Shaping a minibinder against LolA

The starting design is a 71-residue minibinder that lays its first helix against a largely hydrophobic sheet of its target, the outer membrane lipoprotein carrier protein LolA from Cytophagales. The following loop and strands add further contacts.

Target sequence: MKKYLALLALSVSLTSVATAQQDPKAGKILDQMSAKYQAMKAFKATFTQTLENDAAKVKENISGDITVSGQRFRLKISGQEVINNGQTMWTYMKAENEVNISDYEPEDQEISPSQIYTLYKKGYKYAYVQEAKEGGEMVDVIELSPEDRNNPVYKVRLKVGKTDKAVKSWQMFKKNGNRYTYKISKFQPNVPVDATTFNFDKTKYKGVKVIDLR

Starting design: EKEVELDIDELPLFVQFIIFFFMYFMAPSDDSDDGIYRMILPFIKDGKRYRAIAEFDSKKNLLDLEIIEEN

Predicted structure:
């Protein structure tokens, strides 16, 4: 009696896994990419973001950089700095010389960064599209589609270096016709970080106005 | 202070970036899906001060976006 219940429970689990079929070629590339980034303790990336909508005749560009270590980050974009140390978030607006302080509210979970390189692991279908040449190097083009049909982003297009398995760019396609393209222009694995990297030190910002939103 | 009606696509691009960054990179992908994550992001648009209050879940749904114009 008990061994039949154990066998039944096991076969139900295996049946559930067997129904989650995905493109094996894309899956292998995504696994290699994911393993590359999971091995890093910290990194810094310089990036550009382009928003395009042909029907609305919109094209906007911004650039920035981000330093990441675990849940902690320092983002510099459009004359602002957003700093998170795992508990507190600072938003510094340079033109106003003003910092806003808020709580970073992760409940009781450890937030590992859910990088673009792990998006495919849950809630997305993925497929290999083609190889292509981008900036003089060969990339694999992979498309991800959310299983939730209510998601306003209906497709993510990922370009992964064929040799180095690094994310070179990704695009997010929204149902309203907006396309967001993110390109990594410089990537620095394992950059040195210390306690000051992810904190706002107001003694280094003369005359800063502090607004505490907590 | 007053709430204004602005869609996420009407926010400055860096605000959109930060909201998407939190949704796709900082929130855990948890099977329980009980988590609701909230962020407050100040910004300036056309010389006026605002706060964006965004709520999202672990499944990358933006559940609520409230824009408050500050005095």
């Amino acid at each position: 009696m008990k061994k039949y219940l154990a066998l039944l429970a096991l076969s139900v689990s295996l049946t559930s896994v067997a129904t989650a079929q995905q493109d094996p070629k894309a899956g292998k590339i995504l696994d290699q990419m994911s393993a590359k980034y999971q091995a890093m303790k910290a990194f810094k990336a310089t990036f550009t973001q382009t928003l395009e909508n042909d029907a609305a005749k919109v094209k906007e560009n911004i650039s920035g950089d981000i330093t990441v270590s675990g849940q902690r980050f320092r983002l510099k974009i459009s004359g602002q700095e957003v700093i998170n140390n795992g508990q507190t978030m600072w938003t510094y607006m340079k033109a106003e010389n003003e910092v806003n302080i808020s709580d970073y509210e992760p409940e009781d979970q450890e937030i590992s960064p859910s990088q673009i390189y792990t998006l495919y692991k849950k809630g997305y279908k993925y497929a290999y599209v083609q190889e292509a040449k981008e900036g003089g190097e060969m990339v694999d083009v992979i498309e991800l589609s959310p299983e939730d049909r209510n998601n306003p982003v209906y497709k993510v297009r990922l370009k992964v270096g064929k040799t180095d398995k690094a994310v070179k760019s990704w695009q997010m396609f929204k149902k309203n016709g907006n396309r967001y393209t993110y390109k990594i222009s410089k990537f620095q694995p394992n950059v040195p970080v210390d306690a000051t990297t992810f904190n706002f030190d107001k003694t280094k910002y003369k005359g800063v106005k502090v607004i505490d939103l907590r | 202070e007053k709430e204004v009606e602005l869609d996420i696509d009407e926010l400055p691009l860096f605000v959109q970036f930060i909201i998407f960054f939190f949704m796709y990179f900082m929130a855990p992908s948890d099977d329980s899906d009980d988590g609701i994550y909230r962020m407050i992001l100040p910004f300036i648009k056309d010389g006026k001060r605002y706060r964006a209050i965004a709520e999202f879940d672990s499944k990358k749904n933006l559940l609520d976006l409230e824009i408050i114009e500050e005095n």

Every structure and binding outcome here comes from computation, not experiment. Each trial alters the parent sequence, the best design so far. Substituted residues are always the binder's, and the residues they touch are the target's.

What comes of F to L at positions 14 and 17, with P to I at position 28? F14 touches target I77, S78 and Q80, F17 meets a patch including F47, L75 and Y182, and P28 touches Q109. A large reduction in binding is predicted. No reliable pose emerges, so contacts cannot explain it.

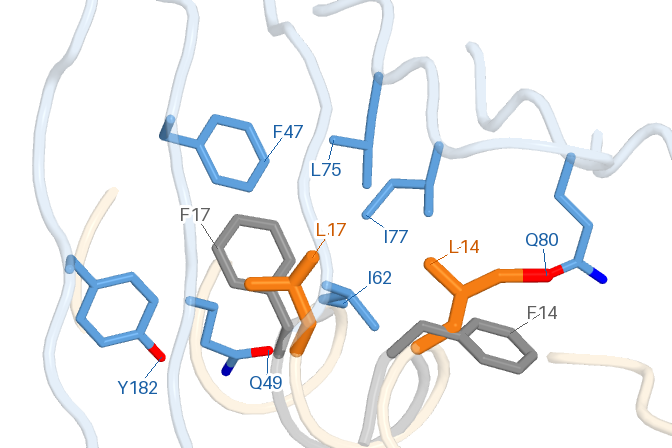
F to L at positions 14 and 17 near target F47, I77 and Y182, with old side chains gray, new ones orange and target residues blue. Each close-up shows one of several predicted models, with close polar atoms joined by dashes; some don't hold up in repeat predictions, and the text doesn't count them.

Would F to L at position 20, Y to F at position 24 and I to M at position 44 alter binding? F20 grazes target Y180, Y24 contacts L119 and M172, and I44 contacts M93 and E96. Yes, weaker binding is predicted. F24 adds target V153, but M44 loses M93, one possible cause.

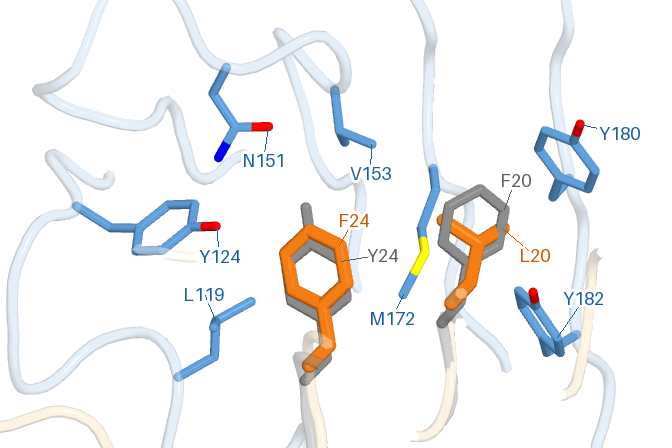
Y to F at position 24 and F to L at position 20, near target L119, M172 and Y180.

Does M to G at position 26, with S to D at position 32 and E to A at position 66, help or hurt? Only loop residue M26 has steady contacts, with target Q71, F73 and Y104. It hurts predicted binding. G26 merely brushes S114 and Q115, probably leaving the aromatic patch uncovered.

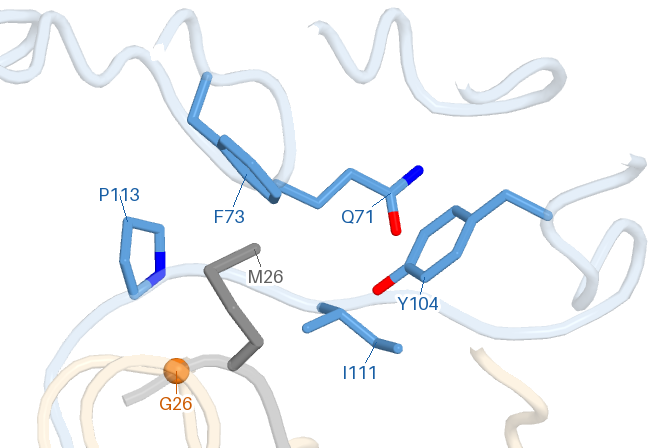
M to G at position 26, near target Q71, F73 and Y104.

Should we worry about F to M at position 17 and F to L at position 25? In the helix, F17 fills the target's F47 patch, while F25 touches Q115 and I116. Yes, binding is predicted to worsen. M17 moves toward L51 and E60, and L25 loses a backbone hydrogen bond to S114, suggesting that the rings help seat the helix.

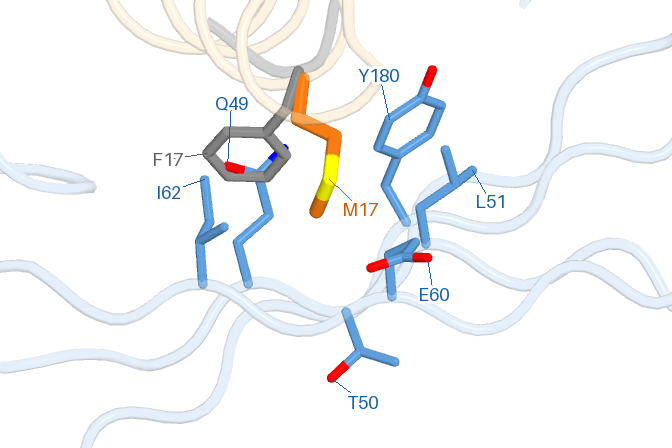
F to M at position 17 near target Q49, L51 and E60, with the old binder overlaid on the new pose.

Is affinity gained or lost with L to A at position 13, Q to R at position 16 and L to V at position 41? L13 nestles against target L51, I62 and their neighbors, Q16 hydrogen-bonds to Y180, and L41 grazes T91. Predicted affinity falls. A13 keeps only I62, and R16's new salt bridge to E60 apparently cannot compensate.

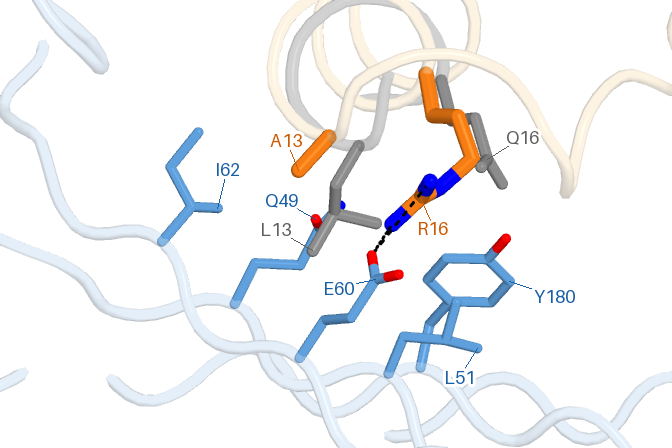
L to A at position 13 and Q to R at position 16, near target E60, I62 and Y180.

What follows from F to L at position 14 and F to H at position 21? F14 lies against target I77, S78 and Q80, and F21 against I66 and F73. A reduction in predicted binding. L14 trades S78 for I62, while H21 sits among F47, I66, L75 and Y182, plausibly too greasy a setting for its polar ring.

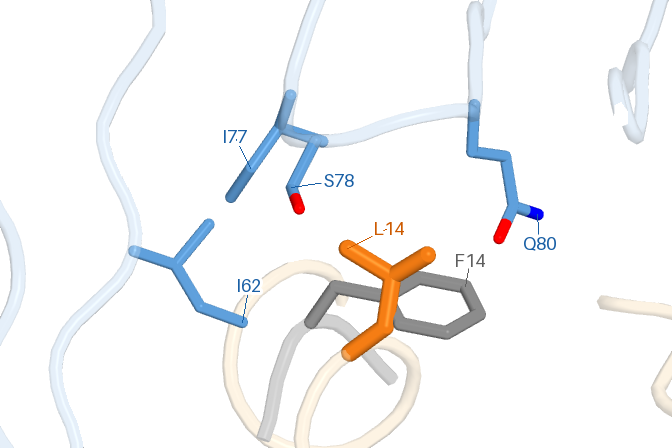
F to L at position 14, near target I62, I77 and Q80.

Would F to W at position 14 and P to G at position 28 change binding? F14 rests by target I77 and Q80, and P28 by Q109. Yes, stronger binding is predicted, and this becomes the parent sequence. W14 reaches T91, while G28 hydrogen-bonds to the S112 backbone. Both the larger ring and the freer loop may contribute.

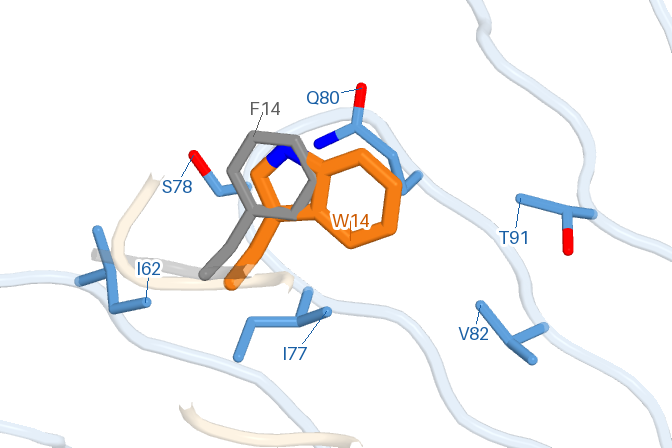
F to W at position 14, near target I77, Q80 and T91.

How do F to A at position 17, F to L at position 20 and R to A at position 49 rate? F17 occupies the target's F47 patch, F20 now contacts W170, M172 and Y182, and R49 forms a salt bridge with E98. They hurt predicted binding badly. No dependable pose remains, though lost aromatic bulk and charge pairing are plausible causes.

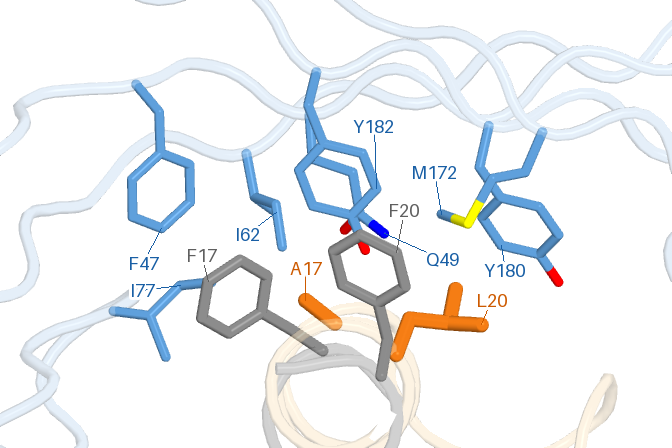
F to A at position 17 and F to L at position 20, near target F47, M172 and Y182.

Are L to S at position 13 and L to Y at position 41 cause for concern? L13 covers the target's L51 and I62 patch, and L41 touches M89. Yes, binding is predicted to worsen sharply. Y41 retains M89, but S13 holds only I62, so a small polar residue probably leaves this patch underfilled.

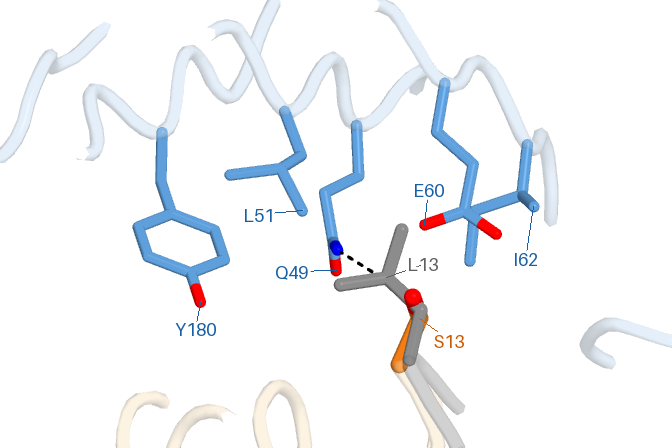
L to S at position 13, near target L51 and I62.

Does L to F at position 13, with M to I at position 23, gain or lose affinity? L13 spans target Q49, L51, E60, I62 and Y180, and M23's backbone hydrogen-bonds to Q115. A large loss is predicted. F13 gives up Q49 and Y180, and I23 has no lasting contact. The ring may fit poorly, or branched isoleucine may disturb the helix.

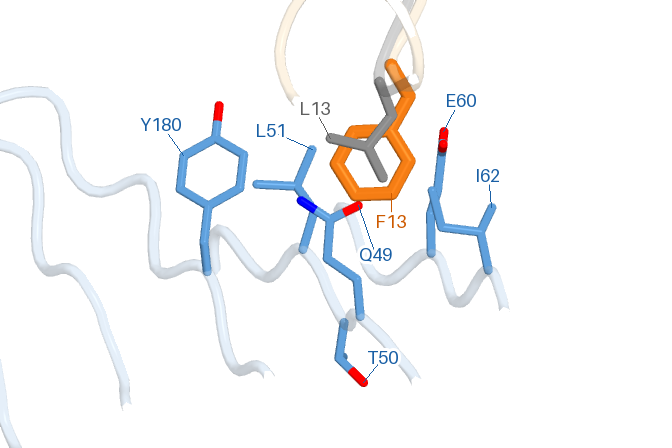
L to F at position 13, near target L51, E60 and I62.

What results from F to Q at position 22, A to P at position 27 and D to S at position 31? F22 touches target Y104, A27's backbone hydrogen-bonds to Q71 and S114, and D31 touches Q109. A predicted improvement, and all three join the parent sequence. Q22 hydrogen-bonds to Y104, P27 nestles against G70, Q71 and I111, and S31 makes little contact. The polar pairing and a stiffer loop may both help.

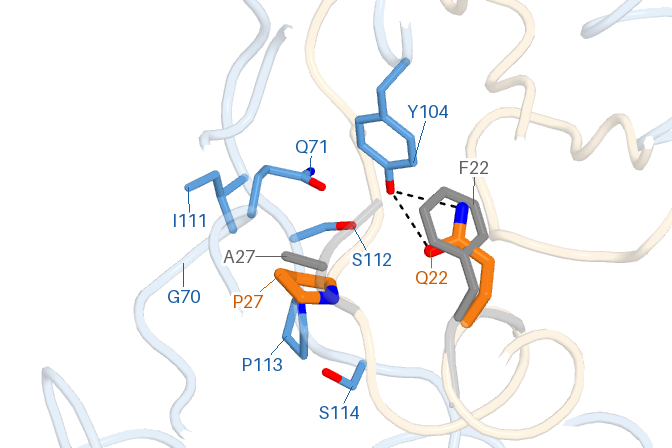
A to P at position 27 and F to Q at position 22, near target Q71, Y104 and I111.

Would binding differ with F to I at position 21 and M to W at position 26? F21 contacts target I66 and V68, and M26 contacts Q71 and F73. Yes, it is predicted to be much weaker. W26 adds V68 and R72, but I21 scarcely reaches I66. Lost helix packing or crowding by tryptophan could be responsible.

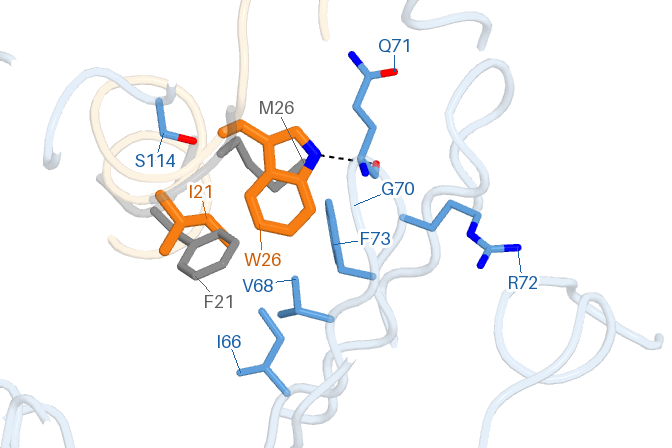
M to W at position 26 and F to I at position 21, near target I66, V68 and F73.

Are D to N at position 30 and P to L at position 42 helpful, harmful or neutral? D30 meets target E110 and S112, while P42 sits against T91, M93 and N100. Harmful to predicted binding. N30 keeps its partners, but L42 leaves T91 and M93 for I211 and L213. Binder R38 also loses its backbone hydrogen bond to target Y104, suggesting a displaced first strand.

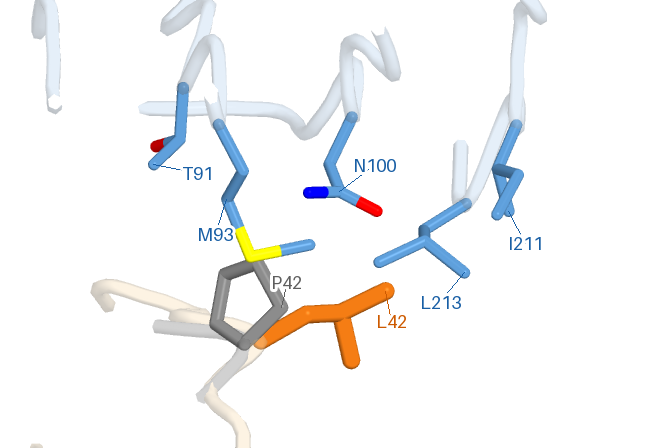
P to L at position 42, near target T91, M93 and L213.

Should G to S at position 35 and R to Y at position 51 worry us? Loop residue G35 has no steady partner, and strand residue R51 skims target L213. No, predicted binding stays about level, and the parent sequence stands. S35 touches E107 and Y51 leans on L213, apparently peripheral contacts.

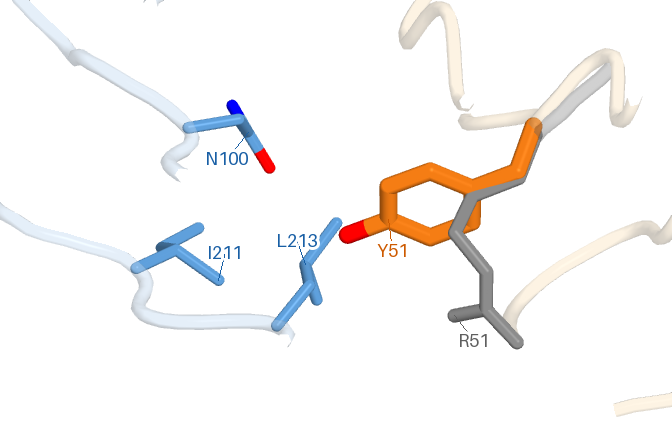
R to Y at position 51, near target N100, I211 and L213.

Does affinity rise or fall with I to V at position 18, R to Y at position 51 and E to L at position 70? I18 contacts target F73, L75 and V82, R51 skims L213, and E70 lacks a steady partner. Neither, as predicted affinity is essentially unchanged, and none is kept. V18 loosens its packing, possibly offset by Y51's hydrogen bond to N100.

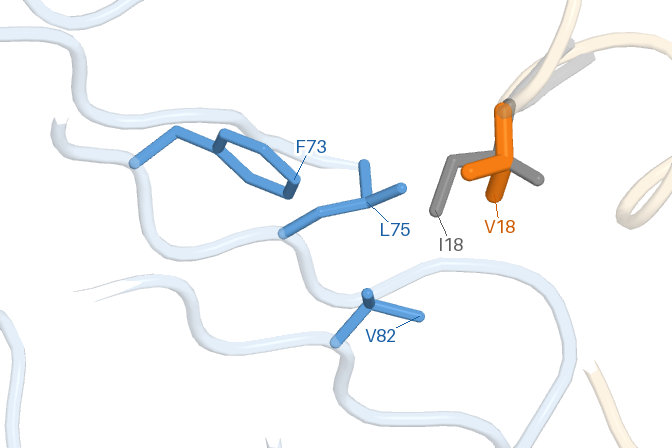
I to V at position 18, near target F73, L75 and V82.

What is the effect of S to D at position 32, M to I at position 39 and R to Y at position 51? S32 has no regular contact, M39 touches target F73, M89 and Y104, and R51 grazes L213. No meaningful shift is predicted, so the parent sequence remains. I39 loses F73 while Y51 settles against L213, perhaps both minor changes.

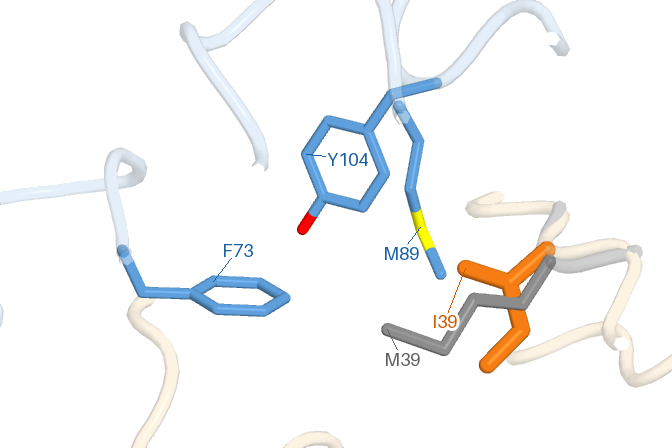
M to I at position 39, near target F73, M89 and Y104.

Would M to I at position 39 with K to N at position 60 make a difference? M39 has those same partners, and loop residue K60 hydrogen-bonds to target Q71 and Y104. No, modelled binding is essentially the same, and neither is kept. I39 again loses F73 and N60 only brushes Q115, suggesting that the lost contacts are dispensable.

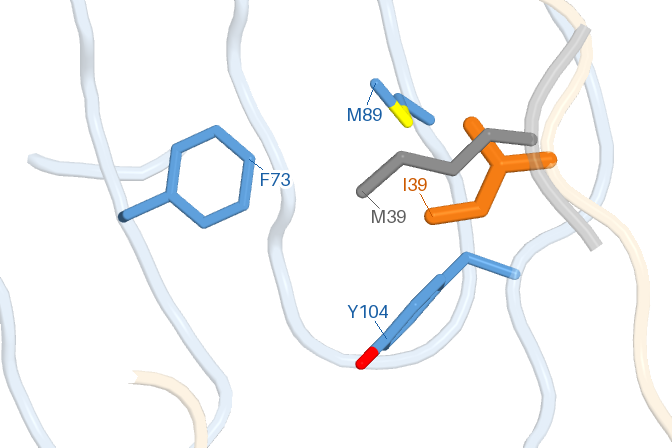
M to I at position 39, beside target F73, M89 and Y104.

The best design carries W14, Q22, P27, G28 and S31, and is predicted to bind far better than the start.

Final design: EKEVELDIDELPLWVQFIIFFQMYFMPGSDSSDDGIYRMILPFIKDGKRYRAIAEFDSKKNLLDLEIIEEN

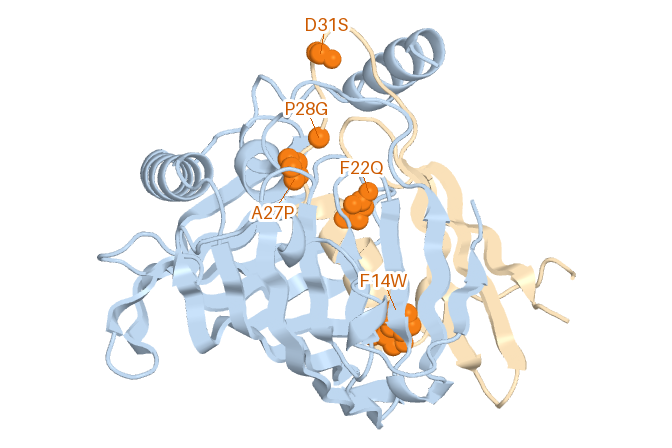
The final complex, with the target pale blue, the binder pale orange and side chains that differ from the start as orange spheres.

The predictions favor a closely fitted hydrophobic helix against LolA's sheet, although grouped substitutions make each position's role an inference. On the binder, that means leucine at 13, tryptophan at 14 and phenylalanine at 17 and 21, supported by aromatics at 20, 24 and 25. They also favor glutamine at 22 to pair with target Y104, a loop of M26, P27 and G28 against target Q71 and S112, and proline at 42. Binder positions 18, 39, 51 and 60 appear more tolerant. The predictions argue against shrinking or enlarging L13, replacing the phenyl rings at 17 or 21, and stripping the side chain from 26.